# Designing a minibinder against a RinA family regulator

A phenylalanine on a loop is the most distinctive residue of this site on the target, a RinA family phage transcriptional regulator from Monoglobus. The site also includes a second phenylalanine and a polar stretch.

Target sequence, possibly a single domain: MKFSNADQVKKWLRLLPVARKEMNAKISFYNQLINDFTRVEYTENEIVRNGLSKNTYKGEINNVHFYRSQIEECKKKYDKLLKDWERLSKLLDSEEITLITEKYLKGNSWDSMEFVMFYSRRQCFRILERAAEKLIGETVGE

Starting 70-residue minibinder: MSEEELKEEAKKIVEDILKNKNLFITFDELVEIVGEEKAIVAYQALVLVTNQGMDLDSAIEKAVETKKRR

The two are predicted to dock like this:
């Protein structure tokens, strides 16, 4: 994809926090699943007395492997975005890199940015627009 | 709390963040942990240190000065 205007750059930048959030949500759900599986294993003696089949365990193990593969897929997507960002950031000054790092990599809200940056919210939008304009004509993804 | 107490607490907060490599923490997350007054100073100092290479003591002083002007 080649950026034709600043709006396309800003749309692409919004993919960074979304991809990170998706990856973290999968990790959080995986950790919850592992805890629930451990609890089920802990009560295995009770389940065996009540006649539950080994197929229940295999299904739960397959779910664990499925979610691990989902995490790897999300990580791969996020790493690809970060690789493109690292290359694009070489075209920007430190002020622009700081803004995008705090907003799009860390995920600070626009309301929080006045406490994060040394600029008003309006000045932060001007910095973002300036950065986006510098990236017009650059390429991301395959 | 006094300005000197705030500087000392904010410095400890930033040192803990750097030691534990919790570099993706957001401002709102820090507010939940240490409260807004400390977070304002500590987070701005963290940004100055990590993004602009300022030494921690100078970053704390600048963050306190910025807070006073607001």
């Amino acid at each position: 994809m080649k950026f034709s205007n600043a709006d396309q750059v800003k749309k692409w930048l919004r993919l960074l926090p979304v991809a990170r959030k998706e990856m973290n949500a999968k990790i959080s759900f995986y950790n919850q699943l592992i805890n629930d599986f451990t609890r089920v294993e802990y009560t295995e003696n009770e389940i065996v007395r009540n006649g539950l089949s080994k197929n229940t365990y295999k299904g739960e193990i397959n779910n664990v492997h499925f979610y691990r593969s989902q995490i790897e897929e999300c990580k791969k997507k996020y790493d690809k975005l970060l690789k493109d960002w690292e290359r694009l950031s070489k075209l920007l000054d430190s002020e622009e890199i700081t803004l995008i790092t705090e907003k799009y990599l860390k995920g600070n809200s626009w309301d929080s940015m006045e406490f994060v940056m040394f600029y008003s919210r309006r000045q932060c939008f001007r910095i973002l627009e300036r950065a986006a304009e510098k990236l017009i004509g650059e390429t991301v993804g395959e | 709390m006094s300005e000197e107490e705030l500087k000392e607490e904010a410095k400890k907060i930033v040192e803990d963040i750097l030691k534990n490599k919790n570099l993706f923490i957001t401002f709102d997350e820090l507010v939940e942990i240490v409260g807004e007054e400390k977070a304002i100073v500590a987070y701005q100092a963290l940004v100055l240190v990590t993004n602009q290479g300022m030494d921690l003591d100078s970053a704390i002083e600048k963050a306190v000065e910025t807070k006073k002007r607001r």

All structures and outcomes here were computed, so they predict binding rather than measure it. Each trial altered the parent sequence, meaning the best design up to that point. Target residues are labelled as such; all others belong to the binder.

## Y43L+Q44F+L48V

In helix 3, Y43 hydrogen-bonded to target E102 and N108, Q44 bonded to the target F115 backbone, and L48 rested against target F118. Changing all three put the variant far behind in the prediction. It could not be placed reliably on the target. Removing the polar groups may have contributed, but no single change could be blamed.

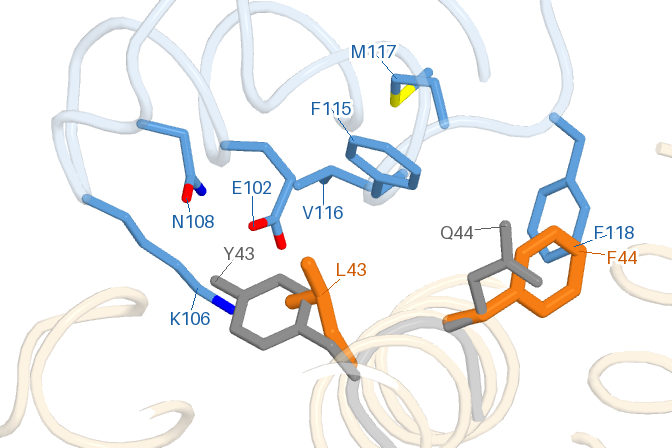
Q44F and Y43L overlaid on the parent pose, with old side chains gray, new ones orange, and target residues including E102, N108, F115 and F118 blue. Throughout, dashed lines are the polar contacts of just the one model drawn; a bond that most other predictions lack is treated as absent in the text.

## E36K+N51S

Also in helix 3, E36 grazed target F115, while N51 touched target T98 and hydrogen-bonded to target E102. This pair came out ahead in the prediction and entered the parent sequence. K36 now lay against target F115, and S51 kept only the target T98 contact. Lysine's long, positively charged side chain plausibly suited the aromatic ring, though neither change was tested alone.

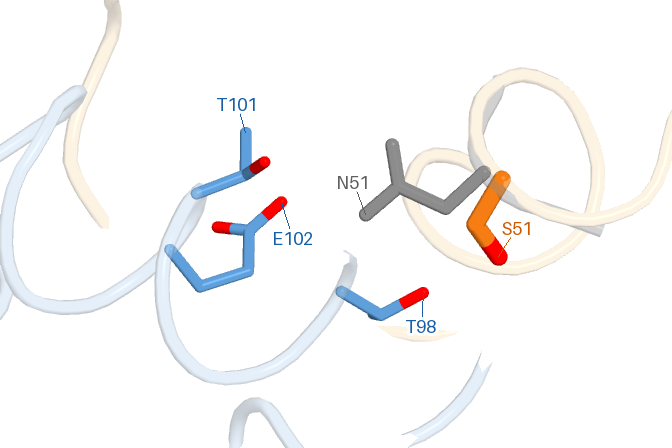
N51S beside target T98, T101 and E102.

## F27L+S51T

F27, in helix 2, nestled against target S112, F115 and V116, and S51 met target T98. The prediction placed this variant far behind. T51 kept its contact, but L27 did not reach target V116, and K36 lost target F115. Leucine may have been too small to replace the ring, although T51 could have shared the cost.

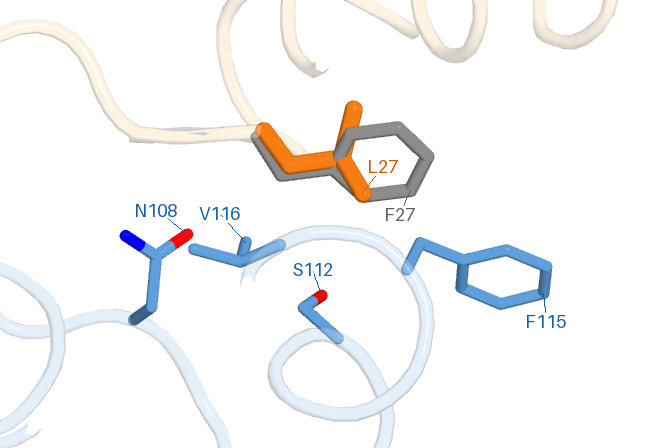
F27L with target N108, S112, F115 and V116.

## L23K+K36E

The backbone of loop residue L23 hydrogen-bonded to target K106, and K36 leaned on target F115. With both replaced, the design came out far behind. Neither new residue held a lasting contact. Repulsion between K23 and target K106, or a poor match between glutamate and the aromatic ring, could have been responsible.

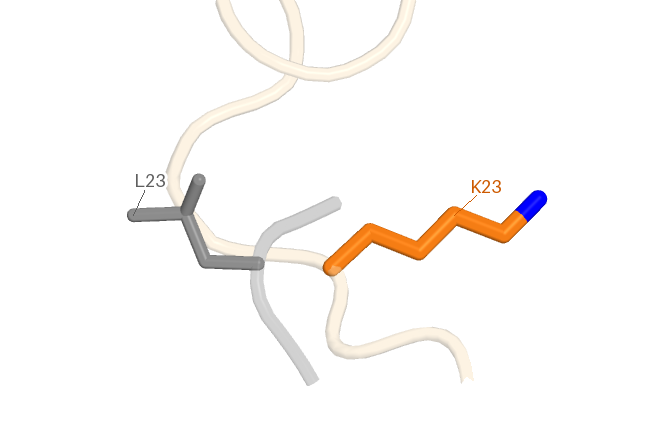
L23K, with the old binder overlaid on the new pose and no target residue near enough to draw.

## F27T+D28S

Besides its ring contacts, F27 made a backbone hydrogen bond to target N108; its neighbour D28 only brushed target S109 and S112. The variant fell far behind the parent sequence. No trustworthy pose emerged, but the result fitted the idea that position 27 needed a large hydrophobic side chain.

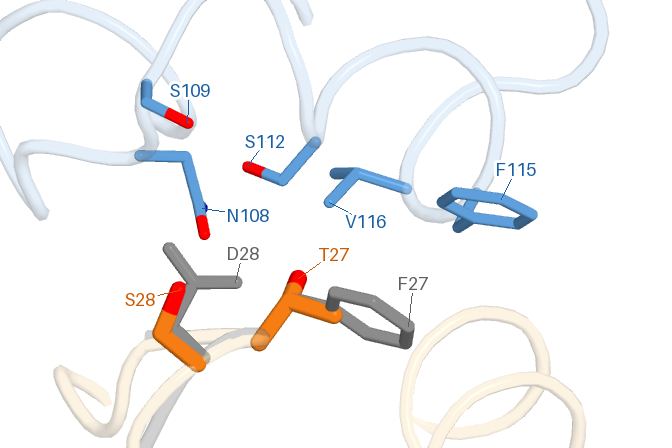
F27T+D28S overlaid on the parent pose, near target N108, S112, F115 and V116.

## F24M

Loop residue F24 lay against target R20 and L105. Methionine came out ahead in the prediction and was carried forward. M24 retained those contacts and added target K106. Its flexible chain probably fitted the hydrocarbon stems of arginine and lysine better than a rigid ring did.

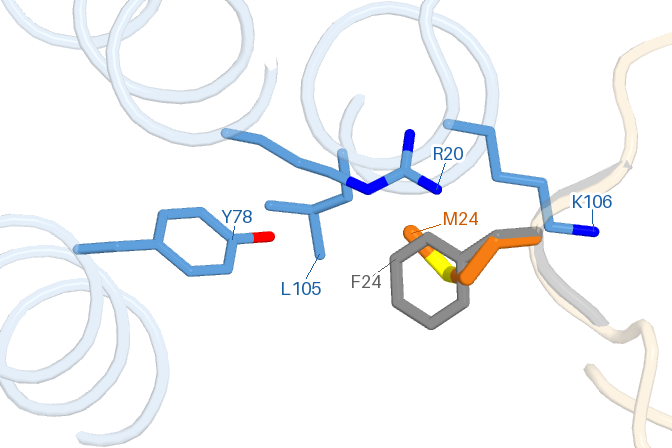
F24M among target R20, Y78, L105 and K106.

## S51A

S51 sat against target T98. Alanine came out about level, so the parent sequence kept serine. A51 made the same contact, suggesting that the hydroxyl contributed little.

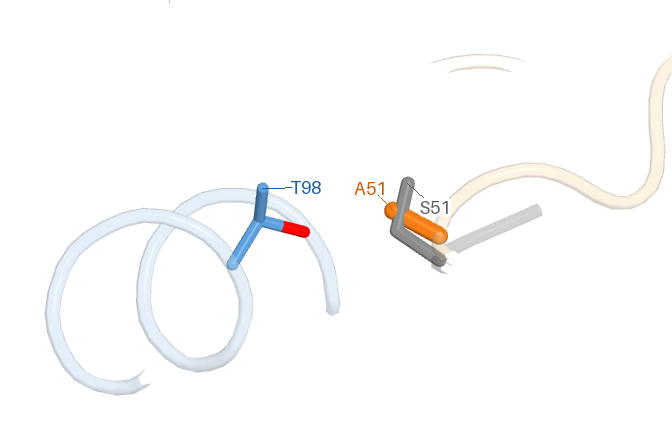
S51A next to target T98.

## L23H+Y43F

L23 bonded through its backbone to target K106, while Y43 hydrogen-bonded to target E102 and N108 and touched target V116. This trial ended far behind in the prediction. H23 preserved the backbone bond. F43 still touched target V116 but lost its hydrogen bonds, and D28 lost its bond to target S112. The missing tyrosine hydroxyl was the likelier cause, though it was not isolated.

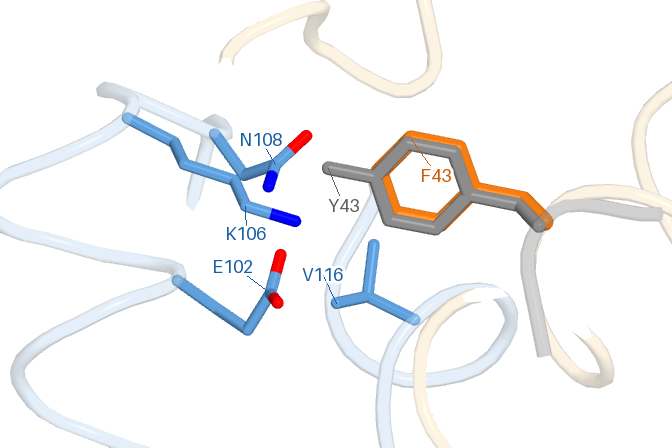
Y43F with target E102, K106, N108 and V116.

## S51Y

The small S51 reached only target T98. Tyrosine left the prediction essentially unchanged and was not retained. Y51 additionally touched target T101 and hydrogen-bonded to target E102, while V47 lost its contact with that glutamate. Gains and losses may have cancelled, or the position may simply have been tolerant.

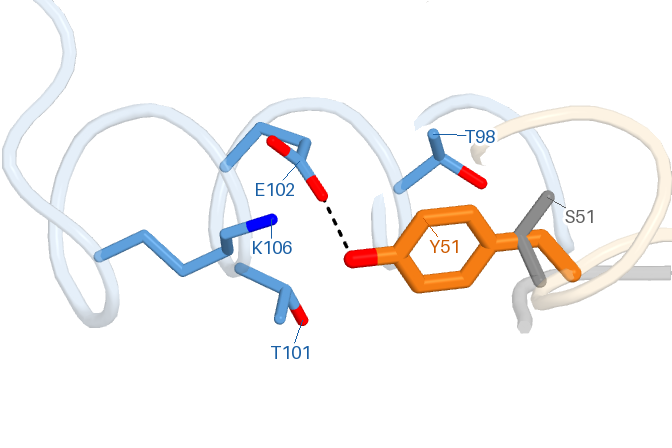
S51Y near target T98, T101, E102 and K106.

## T66L

T66, in helix 4, skimmed target F118. The variant finished roughly level, leaving the parent sequence in place. L66 and R70 both settled against target F118, but Q44 lost its hydrogen bonds to the backbone of target F115 and M117. Added hydrophobic contact apparently came at the expense of polar contact.

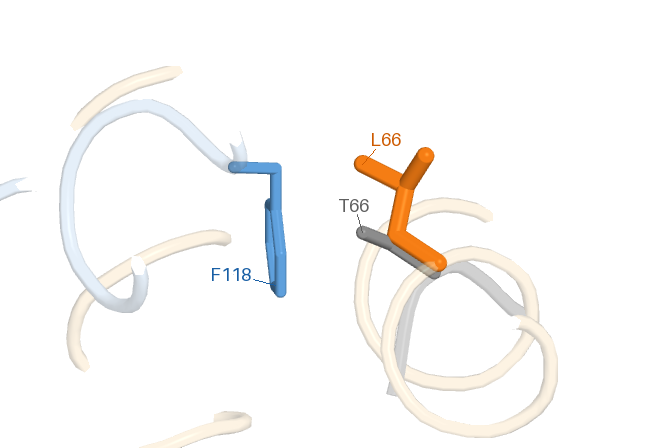
T66L beside target F118.

## Q44G+L48F+T66L

Q44 bonded to the backbone of target F115 and M117. Both it and L48 lay against target F118, which T66 only grazed. Together, the changes came out ahead in the prediction and became part of the parent sequence.

G44 made little contact, while F48, L66 and now I40 gathered around target F118. Removing glutamine's side chain may have opened a hydrophobic pocket for that ring. T66L alone had made no clear difference, so the gain seemed to require at least one of its companions.

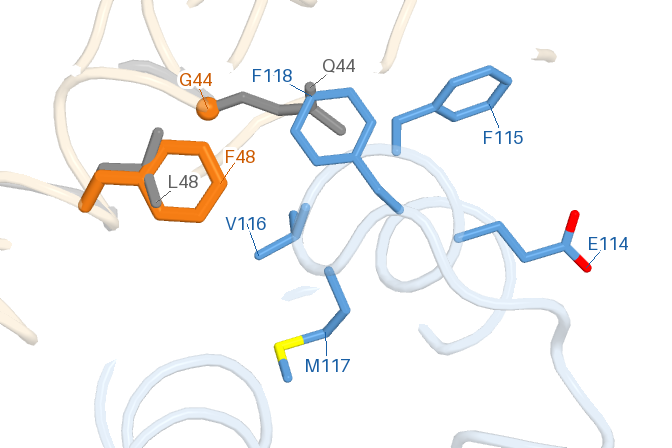
Q44G and L48F alongside target residues E114 to F118.

## K36R+Y43F

K36 rested on target F115, and Y43 hydrogen-bonded to target E102 and N108. These chemically conservative changes landed far behind in the prediction. R36 scarcely reached its ring, and F43 kept only its contact with target V116. A second large setback involving Y43F strengthened the case for the hydroxyl, although R36 may also have mattered.

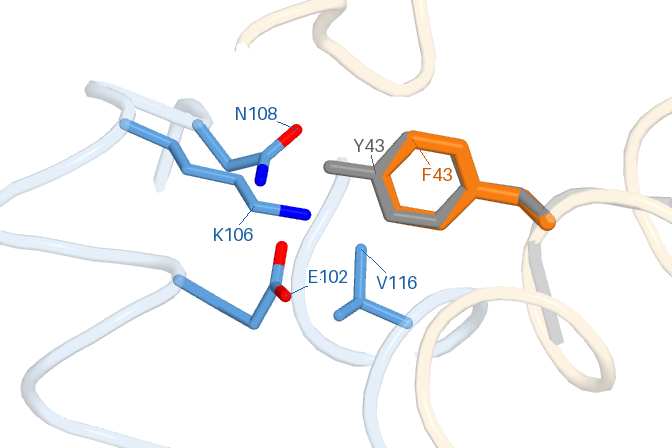
Y43F facing target E102, K106, N108 and V116.

## T26S+D28E+K36E

Loop residue T26 touched target N108, D28 hydrogen-bonded to target S112, and K36 met target F115. The combination came out far behind. E28 bonded to both target S109 and S112, but S26 and E36 kept only faint contact, and I40 lost target F118. Extra hydrogen bonding apparently could not replace the lost packing.

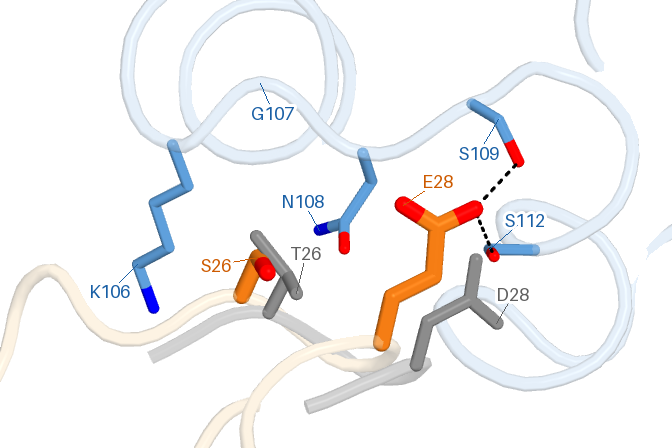
D28E and T26S near target K106, N108, S109 and S112.

## L23V+I40H+L66A

L23 bonded to target K106, I40 in helix 3 spanned target F115 and F118, and L66 touched target F118. The prediction was about even, and the parent sequence stayed. Each replacement preserved those contacts, suggesting some freedom in side-chain choice at these positions.

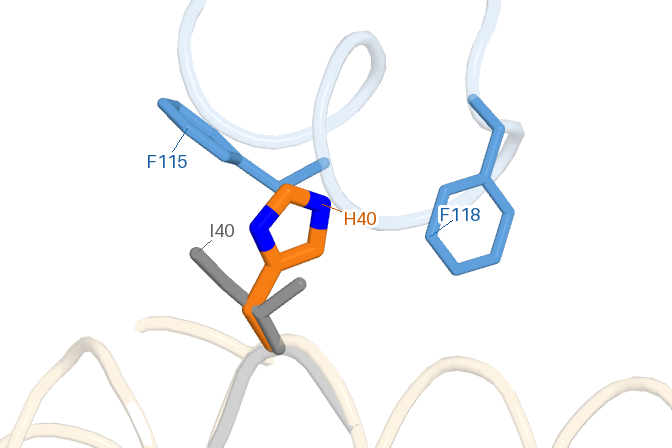
I40H with target F115 and F118.

## F48Y+K67L

F48 pressed against target F118, which K67 in helix 4 hardly reached. This variant came out behind in the prediction. Y48 kept only a glancing contact, and L67 remained peripheral. An added hydroxyl may have fitted poorly in the hydrophobic pocket, though an effect of K67L could not be excluded.

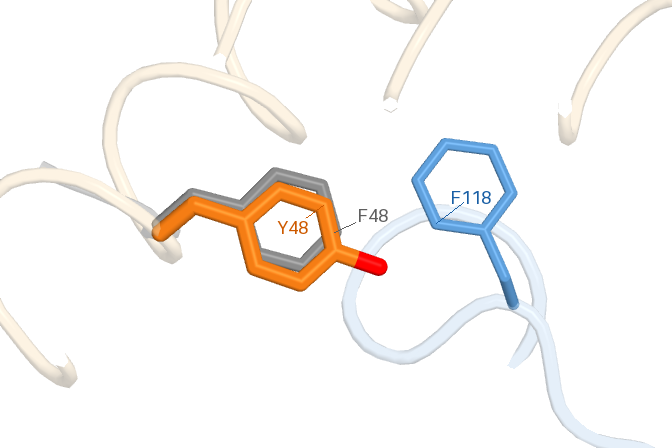
F48Y beside target F118.

## K36L+A63G+L66F

K36 contacted target F115; in helix 4, A63 brushed target F118 and L66 sat against it. The design dropped far behind the parent sequence. F66 spread across target E114, F115 and F118, but L36 made no stable contact, and F27, I40 and Y43 each lost some packing. The bulky ring may have displaced the binder, and glycine may have loosened the helix.

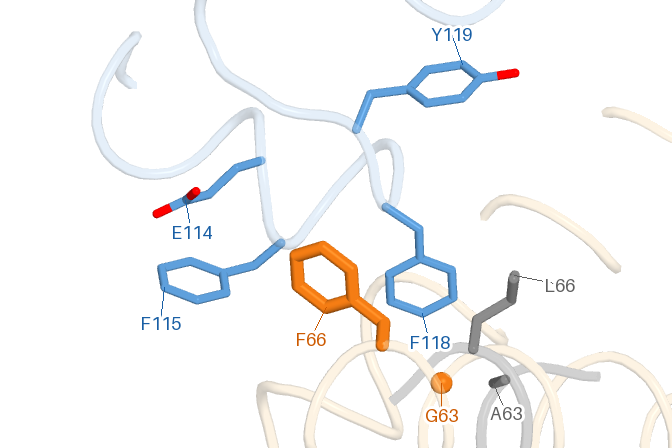
L66F and A63G near target E114, F115, F118 and Y119.

## L23I+I40V+R70M

L23 bonded to target K106, and I40 touched target F115 and F118. The terminal R70 bonded to the target F118 backbone and lay against target F118 and Y119. The changes came out about level and were not kept. I23 and V40 preserved their contacts, while M70 met target E114, F115 and F118, perhaps compensating for the lost hydrogen bond.

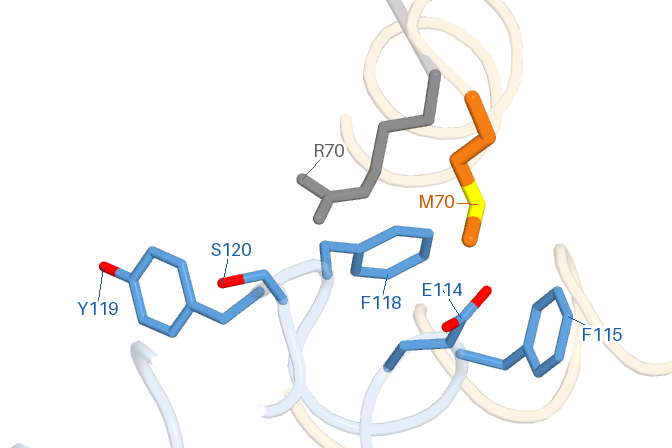
R70M with target E114, F115, F118, Y119 and S120.

## I25P+L66A+K67A

Loop residue I25 lightly touched target K106; L66 rested on target F118, and K67 grazed it. In the prediction, this set came out far behind. A66 kept its contact, but L23 lost its bond to target K106, and M24 left target R20 and K106. Since L66A had been tolerated in another combination, proline distorting the loop was the likeliest explanation.

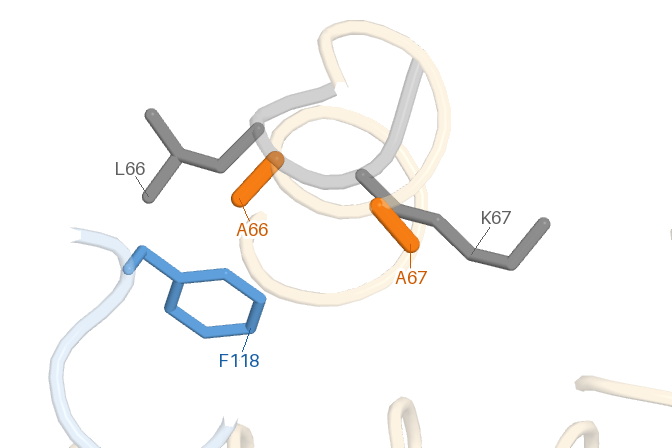
L66A and K67A near target F118.

## D28I+G44Q+L66M

D28 hydrogen-bonded to target S112, while G44 barely met target F118 and L66 lay against it. The variant finished far behind. I28 lost the bond. Q44 regained its bond to the target F115 backbone and, like M66, touched target F118, but I40 lost that ring. Either the missing aspartate or a crowded pocket could have explained the result.

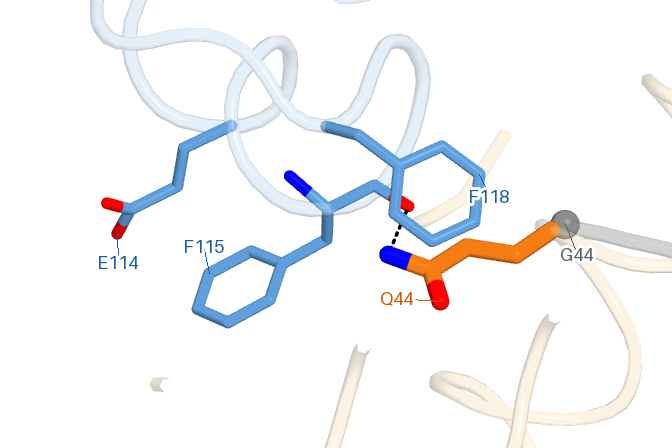
G44Q beside target E114, F115 and F118.

## F24M+E36K+Q44G+L48F+N51S+T66L

The best design overall was the parent sequence established by Q44G+L48F+T66L, which also carried E36K+N51S and F24M. It came out far ahead of the starting design in the prediction, with a confidently modelled interface.

Final sequence: MSEEELKEEAKKIVEDILKNKNLMITFDELVEIVGKEKAIVAYGALVFVTSQGMDLDSAIEKAVELKKRR

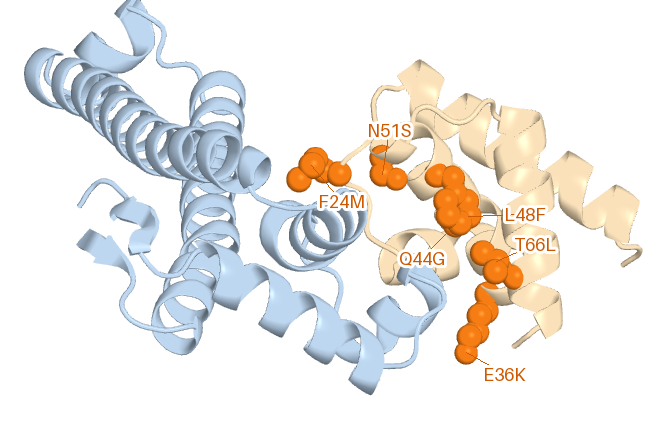
The final complex, with the target pale blue, the binder pale orange, and side chains that differ from the start as orange spheres.

## What this target wants from a binder

The predictions favored an aromatic ring at position 27 against target F115 and V116, and tyrosine at 43 to hydrogen-bond with target E102 and N108. Around target F118, they favored a roomy hydrophobic pocket formed by G44, F48, I40 and L66. Flexible M24 beside target R20 and K106, K36 against target F115, and D28 bonded to target S112 supported these contacts. Only F24M showed a benefit on its own; the other preferences were inferred from combined changes.

Positions 23, 40, 51, 66 and 70 accepted some substitutions, and added contacts did not reliably improve predicted binding. The predictions disfavored combinations that shrank F27, removed the Y43 hydroxyl, replaced K36 or D28, put proline in the loop at 25, or added bulk at 44, 48 or 66 to the finished pocket around target F118.